Scientist: The target is a YueH-like protein from Jeotgalicoccus: MLTQTIKFNGTDCTAYTAKYEDTYIISIPELGFSMQMDSNQSDEEMTEELIMHLFTLLDEDESSYAAEVIQSAIKAEQGDNNGY

The starting design is a 71-residue minibinder: MSPAERAALIAEIEKLQRQRAGFIAGFEFYVALARRTGSPYAKRAARAFFEVKNYSQRLIDRKIAKLEASQ

Modelled complex:
């Protein structure tokens, strides 16, 4: 399970990302936010889906920033940190 | 673009169009609610749905352009 800090105007939120079978489950408890999305999507598609869901709580700039933080963590995990 | 990649892009556009239809419905619902009640929560929700329906339209337009460029 991945955890990432997201900063909003002096407030820190923690995003929790878990992979279960073919889905990512994302939770940001400080916002009362949760969602799931297909793990078999491109990086672009996952970012777009995150942004559209986050619009229920955040404006476009905040949604884009949070989605980028979450997607970057997912991409880093998929890339595996096994020695360069 | 391969036929499989083209089919996937078409499916993606169709999914986004269905999502956008829901955002439009949410916008219309909360505009009507805000007019009836004056609720500041309904006004904020209407603004959020207005913005995300426009964002999803921009995504759809870009993907349609990509599809047409691949002809």
């Amino acid at each position: 399970m991945l955890t990432q800090t997201i900063k909003f105007n002096g407030t820190d939120c923690t995003a929790y990302t878990a992979k279960y079978e073919d889905t990512y489950i994302i939770s940001i408890p400080e916002l009362g936010f949760s969602m799931q999305m297909d793990s078999n999507q491109s990086d672009e598609e996952m970012t777009e889906e995150l942004i559209m869901h986050l619009f229920t709580l955040l404006d476009e700039d905040e949604s884009s920033y949070a989605a980028e933080v979450i997607q970057s963590a997912i991409k880093a995990e998929q890339g595996d940190n096994n020695g360069y | 673009m391969s036929p499989a990649e083209r089919a996937a892009l078409i499916a993606e556009i169709e999914k986004l169009q269905r999502q956008r239809a829901g955002f439009i419905a949410g916008f219309e619902f909360y505009v009507a609610l805000a007019r009836r009640t004056g609720s500041p929560y309904a006004k904020r929700a209407a603004r959020a749905f207005f913005e995300v329906k426009n964002y999803s339209q921009r995504l759809i337009d870009r993907k349609i352009a990509k599809l047409e460029a691949s002809q």

What does the site look like?

Colleague: It is mostly helical. The target's Ile51, Met52 and Phe55 form a hydrophobic patch, bordered by its acidic Glu44, Glu45, Glu48, Glu49 and Glu60, and the binder meets this surface with two helices. Every structure and outcome here reflects a computed view of the interface, with no laboratory measurement behind it. Each mutant is made from and compared with the baseline, the best design so far.

Scientist: In the binder's second helix, Leu59 rests against the target's Glu48. What does L59Y do?

Colleague: Predicted binding is much weaker, and the mutant cannot be placed reliably on the target. Tyrosine is longer and more rigid than leucine and ends in a polar hydroxyl, so it may not fit the space available.

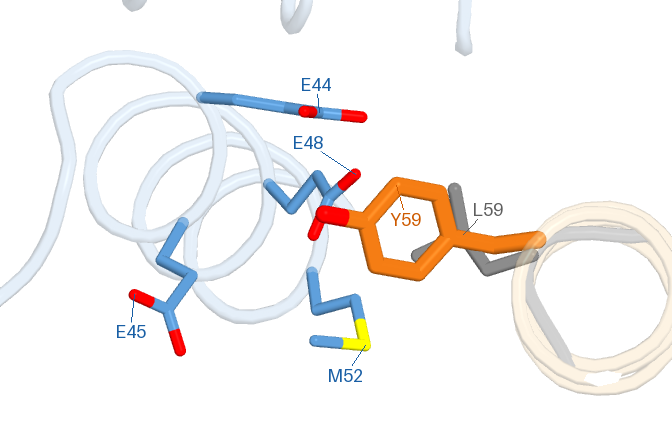
L59Y laid onto the earlier design's pose, with the old side chain in gray, the new one in orange, and target Glu44, Glu45, Glu48 and Met52 in blue. The close-ups each come from a single predicted structure, whose polar contacts are dashed; a bond that most other predictions lack is treated as absent in the text.

Scientist: Gln19, in the binder's first helix, only grazes the target's Met52. How about Q19T?

Colleague: Predicted affinity is essentially unchanged. Threonine makes the same marginal contact, so one polar side chain apparently offers little over the other. The baseline keeps glutamine.

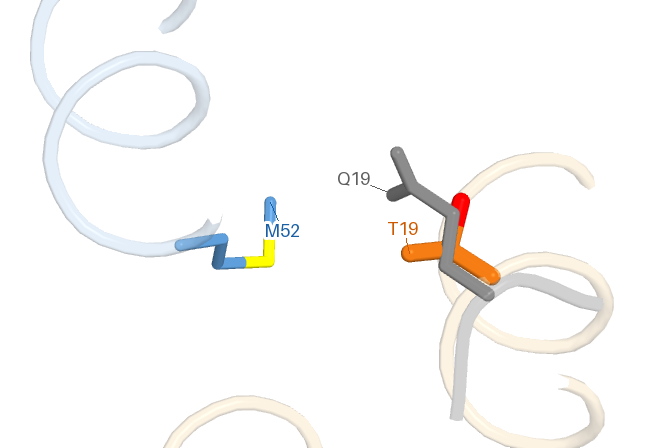
Q19T beside target Met52.

Scientist: Binder Glu12, also in the first helix, lies against target Glu45, close to the negative charges of both that residue and Glu48. What happens with E12R?

Colleague: It brings a large predicted gain and becomes the baseline. Arg12 still touches the target's Glu45 and forms salt bridges with its Glu48 and Glu49, while binder Gln19 picks up a hydrogen bond to that same Glu49. Reversing the charge probably turns repulsion into attraction along this acidic edge.

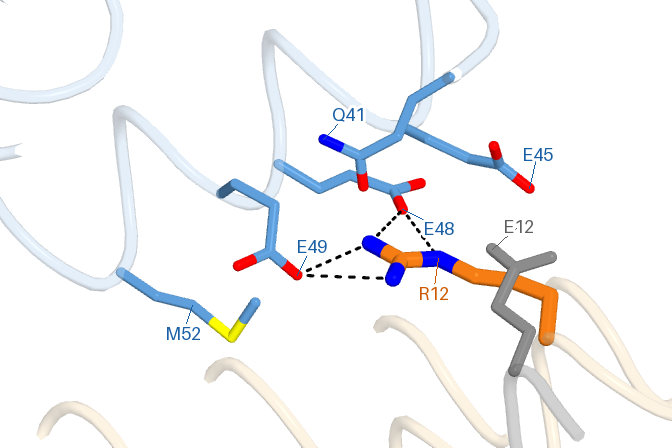
E12R with target Gln41, Glu45, Glu48, Glu49 and Met52.

Scientist: Val52, in the binder's second helix, sits against the target's Met52 and Phe55. How does V52F fare?

Colleague: Predicted affinity is far lower, and no dependable pose emerges. Both side chains are hydrophobic, which suggests that the trouble is size: a ring may hold apart surfaces that valine allows to meet.

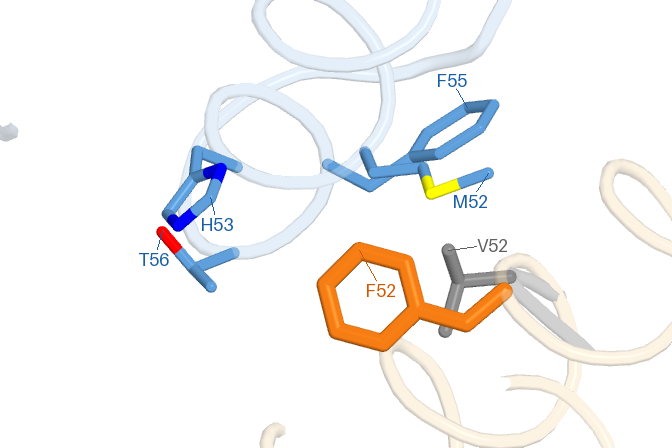
V52F with target Met52, His53, Phe55 and Thr56.

Scientist: And V52R, replacing the same valine on that hydrophobic patch?

Colleague: That gives a large predicted loss, with the binder's placement left uncertain. Although the site is acidic overall, this position faces nonpolar side chains, where a long, charged arginine is probably hard to accommodate.

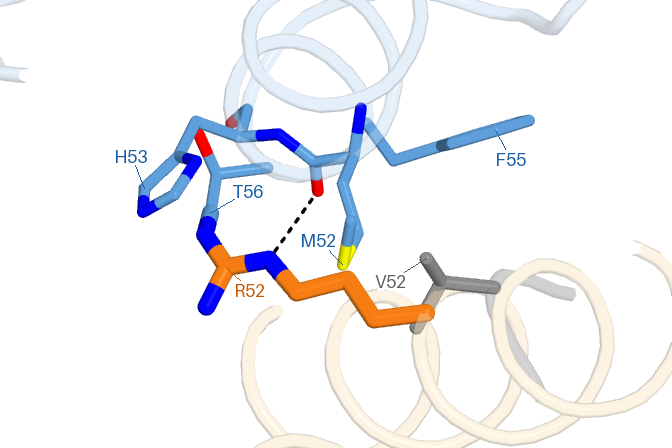
V52R with target Met52, His53, Phe55 and Thr56.

Scientist: What about V52Y at that contact with target Met52 and Phe55?

Colleague: Predicted binding is again much weaker, and there is no trustworthy complex to inspect. All three replacements are larger than valine, so limited room is the simplest inference.

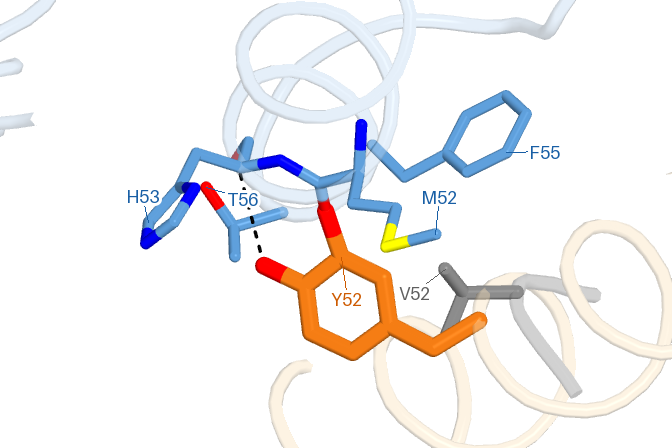
V52Y with target Met52, His53, Phe55 and Thr56.

Scientist: Next door, binder Glu51 leans on the target's Phe55. What comes of E51I?

Colleague: A large predicted loss. Isoleucine still touches Phe55, so the contacts don't explain the result. Making a side chain more hydrophobic does not necessarily help, even beside an aromatic ring.

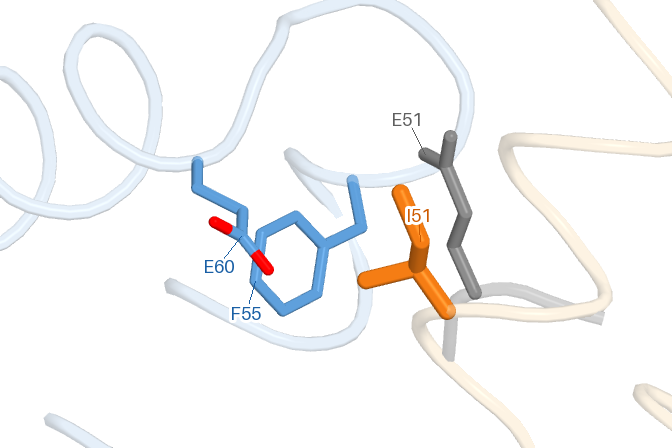
E51I near target Phe55 and Glu60.

Scientist: Back at binder Leu59, against target Glu48, what is the effect of L59E?

Colleague: Predicted affinity is much lower, and the binding arrangement becomes unclear. The substitution would put one carboxylate beside another while removing leucine's hydrophobic surface, so both repulsion and poorer packing may contribute.

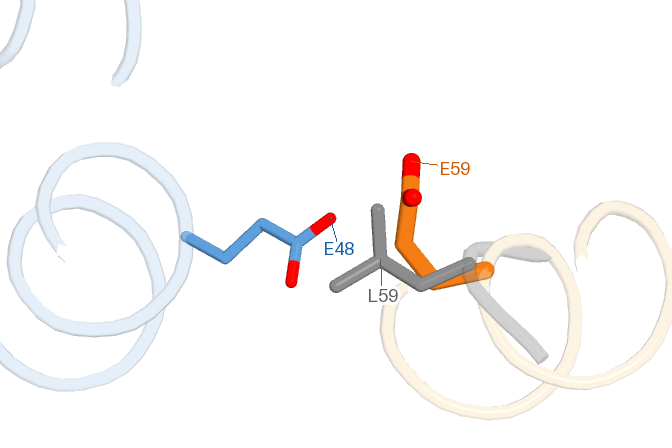
L59E beside target Glu48.

Scientist: Tyr55, in the binder's second helix, spans the target's Ile51, Met52 and Phe55. How does Y55V compare?

Colleague: Its predicted binding is far weaker, with no reliable pose. Valine is hydrophobic, but probably too short to cover the patch as the ring does. Its branching next to the backbone may also suit the helix less well.

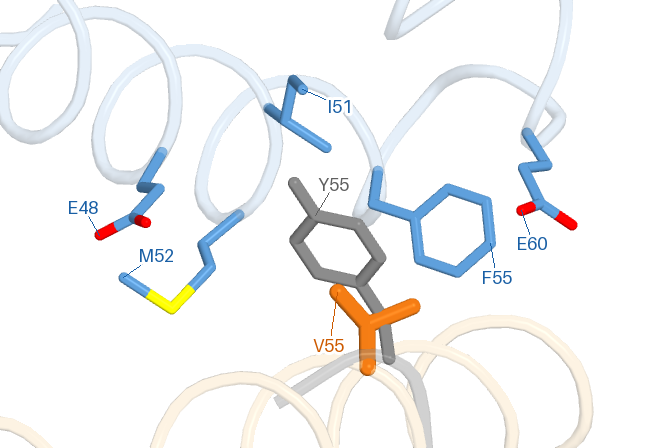
Y55V with target Glu48, Ile51, Met52, Phe55 and Glu60.

Scientist: From the first helix, binder Phe23 also touches target Met52. What does F23S do?

Colleague: The predicted loss is large. Ser23 makes no lasting contact with the target. A small polar side chain presumably cannot reach the methionine or shield it from water as phenylalanine can.

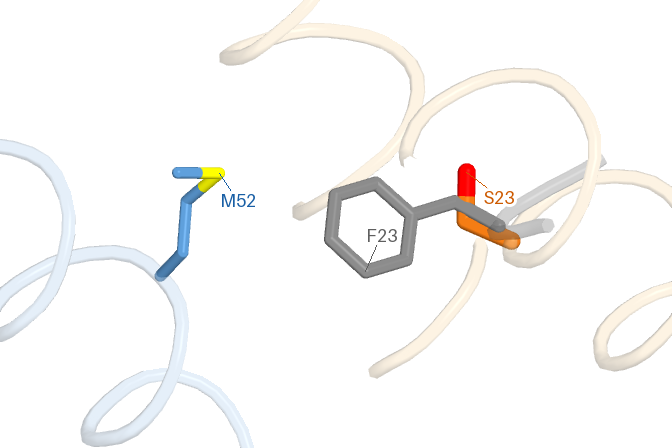
F23S with target Met52.

Scientist: Binder Arg12 lies along the target's Glu45 and pairs with its Glu48 and Glu49. What happens with R12L?

Colleague: Predicted affinity is far lower. Leucine keeps the Glu45 contact but loses the salt bridges, and the hydrogen bond from binder Gln19 to target Glu49 goes too. A new bridge from binder Arg62 to target Glu48 apparently cannot compensate. This suggests that arginine's positive charge matters in itself, beyond removing the original glutamate's repulsion.

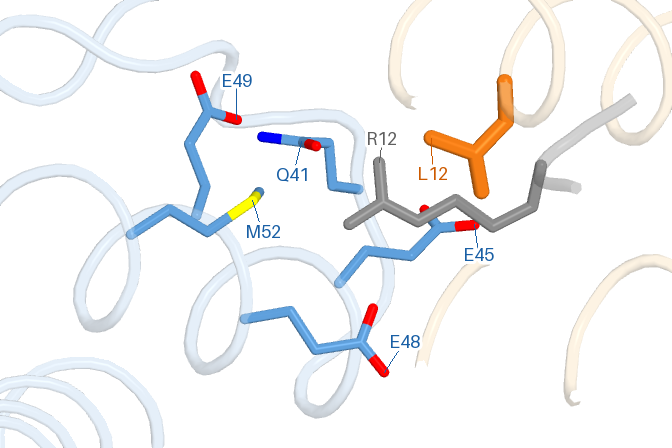
R12L with target Gln41, Glu45, Glu48, Glu49 and Met52.

Scientist: Tyr41, in the binder's second helix, has no consistent contact with the target. What about Y41E?

Colleague: Predicted binding stays about level. Glutamate doesn't engage the target either, which is probably why so different a side chain is tolerated. The substitution is not carried forward.

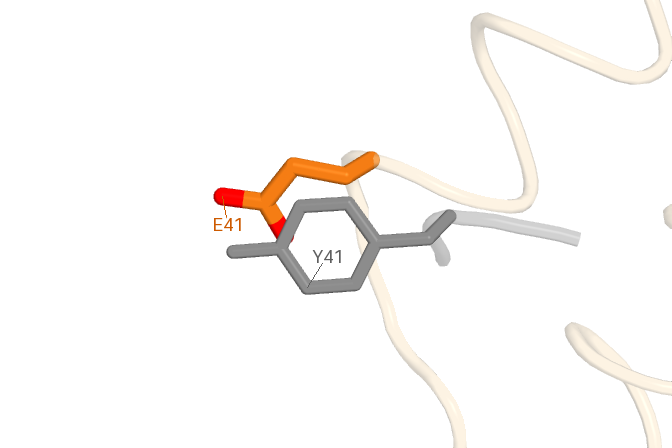
Y41E, with no target residue close enough to be drawn.

Scientist: In the baseline, binder Gln19 hydrogen-bonds to target Glu49. How does Q19F fare?

Colleague: Predicted binding is stronger, and this mutant becomes the baseline. Phe19 lies against the target's Glu49, Met52 and His53, and binder Arg12 adds hydrogen bonds to target Gln41 and the backbone of target Glu45. The ring probably covers surface that neither glutamine nor threonine can, outweighing the hydrogen bond it gives up.

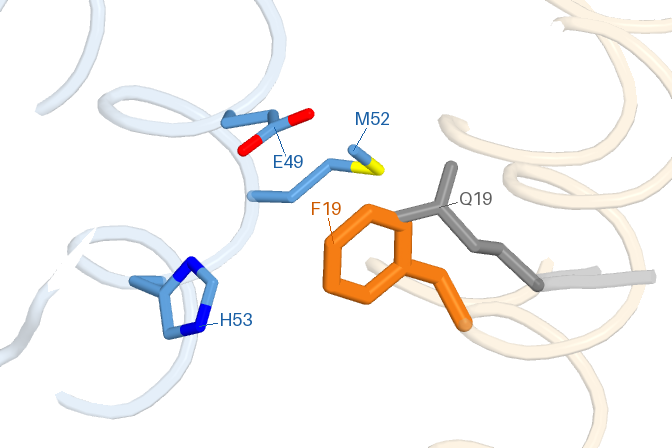
Q19F with target Glu49, Met52 and His53.

Scientist: Ala48, in the binder's second helix, touches the target's Thr56. What is the effect of A48N?

Colleague: A predicted gain, so it joins the baseline. Asn48 keeps that contact and hydrogen-bonds to the backbone of target Thr56 and Leu57. Binder Phe23 now reaches Thr56 as well. Asparagine's amide likely satisfies backbone groups near the end of the target helix, which alanine's methyl cannot do.

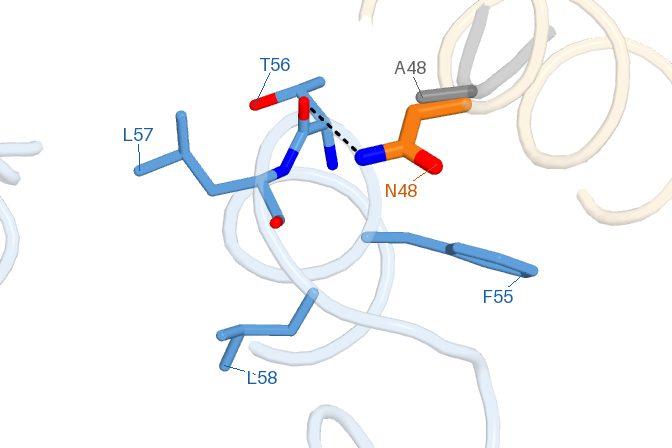
A48N with target Phe55, Thr56, Leu57 and Leu58.

Scientist: Binder Val52 still sits against target Met52 and Phe55. What does V52Y do on this baseline?

Colleague: Predicted affinity is much lower here too, and the mutant has no convincing placement. The substitutions at binder positions 19 and 48 do not seem to make room for a ring at 52.

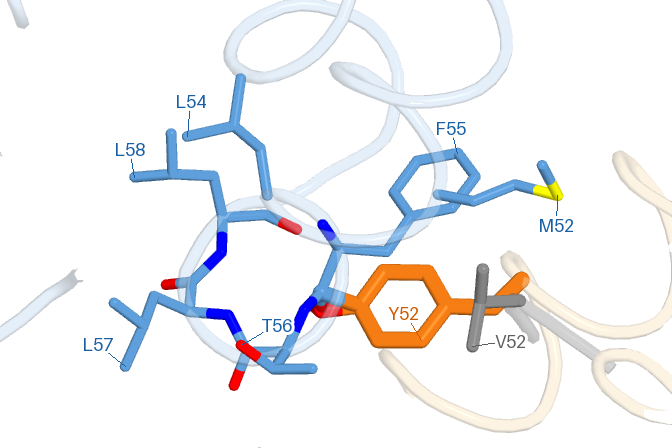
V52Y with target Met52, Leu54, Phe55, Thr56, Leu57 and Leu58.

Scientist: Binder Leu59 now touches both Glu48 and Met52 on the target. How about L59F?

Colleague: Predicted binding is weaker. Phenylalanine keeps both partners, and the binder's Tyr55 and Ser56 gain contacts with target Glu60 and Met52, respectively. However, binder Phe19 loses touch with Met52, and binder Lys63 loses its salt bridge to target Glu44. The ring may shift the surrounding interface, consistent with leucine fitting better than either aromatic replacement.

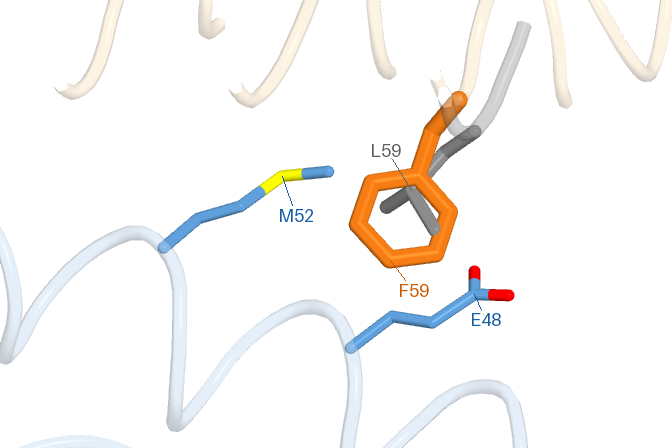
L59F beside target Glu48 and Met52.

Scientist: Lys15, in the binder's first helix, forms salt bridges with the target's Asp38 and Glu49 and a hydrogen bond to its Gln41. What comes of K15Y?

Colleague: A predicted loss. Tyr15 touches and hydrogen-bonds to target Glu49, but the salt bridges and the Gln41 bond are gone. Binder Arg12 also loses its packing and salt bridge with Glu49, and binder Phe23 loses contact with target Thr56. A neutral ring probably serves this acidic cluster less well than a flexible, positive side chain.

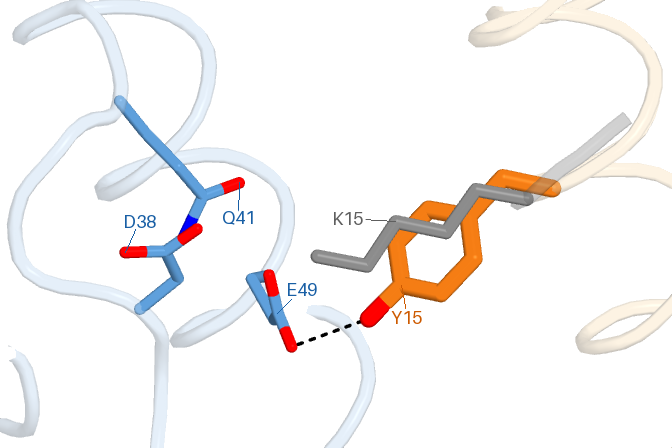
K15Y with target Asp38, Gln41 and Glu49.

Scientist: Binder Tyr55 still covers target Ile51, Met52 and Phe55. What happens with Y55E?

Colleague: Predicted affinity is far lower. Glu55 holds no stable contact with the target, and the salt bridges from binder Arg58 to target Glu60 and from binder Lys63 to target Glu44 disappear, though binder Phe23 gains a contact with target His53. Together with Y55V, this suggests that the broad ring is important. Negative charge near an acidic surface may add to the cost.

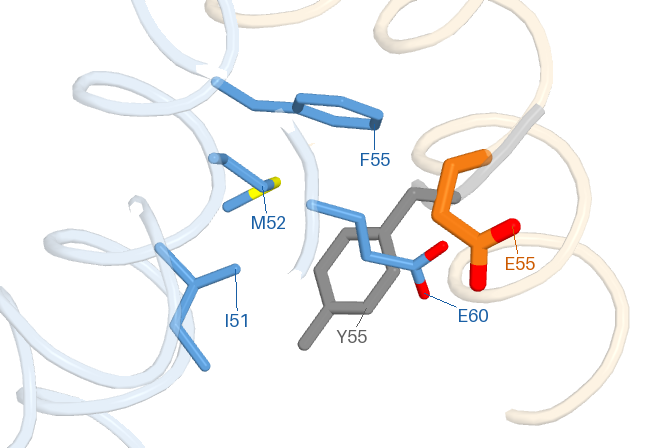
Y55E with target Ile51, Met52, Phe55 and Glu60.

Scientist: Which design comes out best overall?

Colleague: The one carrying E12R/Q19F/A48N, whose predicted binding is much stronger than the starting design's: MSPAERAALIARIEKLQRFRAGFIAGFEFYVALARRTGSPYAKRAARNFFEVKNYSQRLIDRKIAKLEASQ

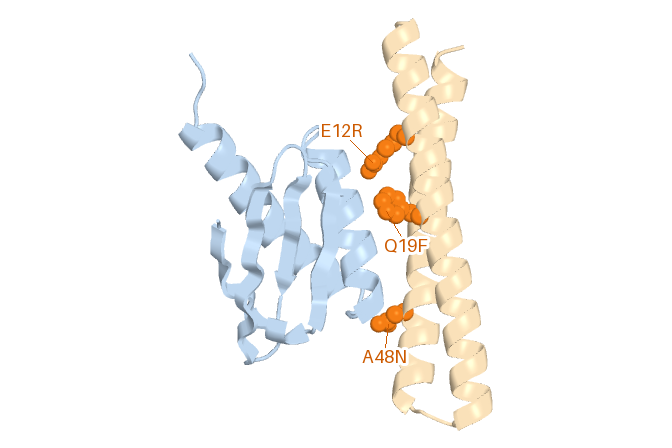
The whole final complex, with the target in pale blue, the binder in pale orange, and the side chains that differ from the start as orange spheres.

Scientist: So what does this target want from a binder?

Colleague: The predictions favor a closely fitted hydrophobic core around the target's Met52 and Phe55. On the binder, that means aromatic rings at 19, 23 and 55, a compact valine at 52 and leucine at 59. Binder Leu16 and Phe49 add packing, though no mutant tests them.

Around that core, they favor long, positive side chains facing the target's acids, especially binder Arg12 and Lys15, with further, untested salt bridges from Arg58 and Lys63. They also favor asparagine at binder position 48, where it reaches the target's backbone, and glutamate over isoleucine at 51, for reasons that remain unclear.

For higher predicted affinity, the binder should avoid bulky side chains at 52, rings or negative charge at 59, and an acid at 12. It should also avoid trading the rings at 23 and 55 for smaller residues, or the positive charges at 12 and 15 for neutral ones.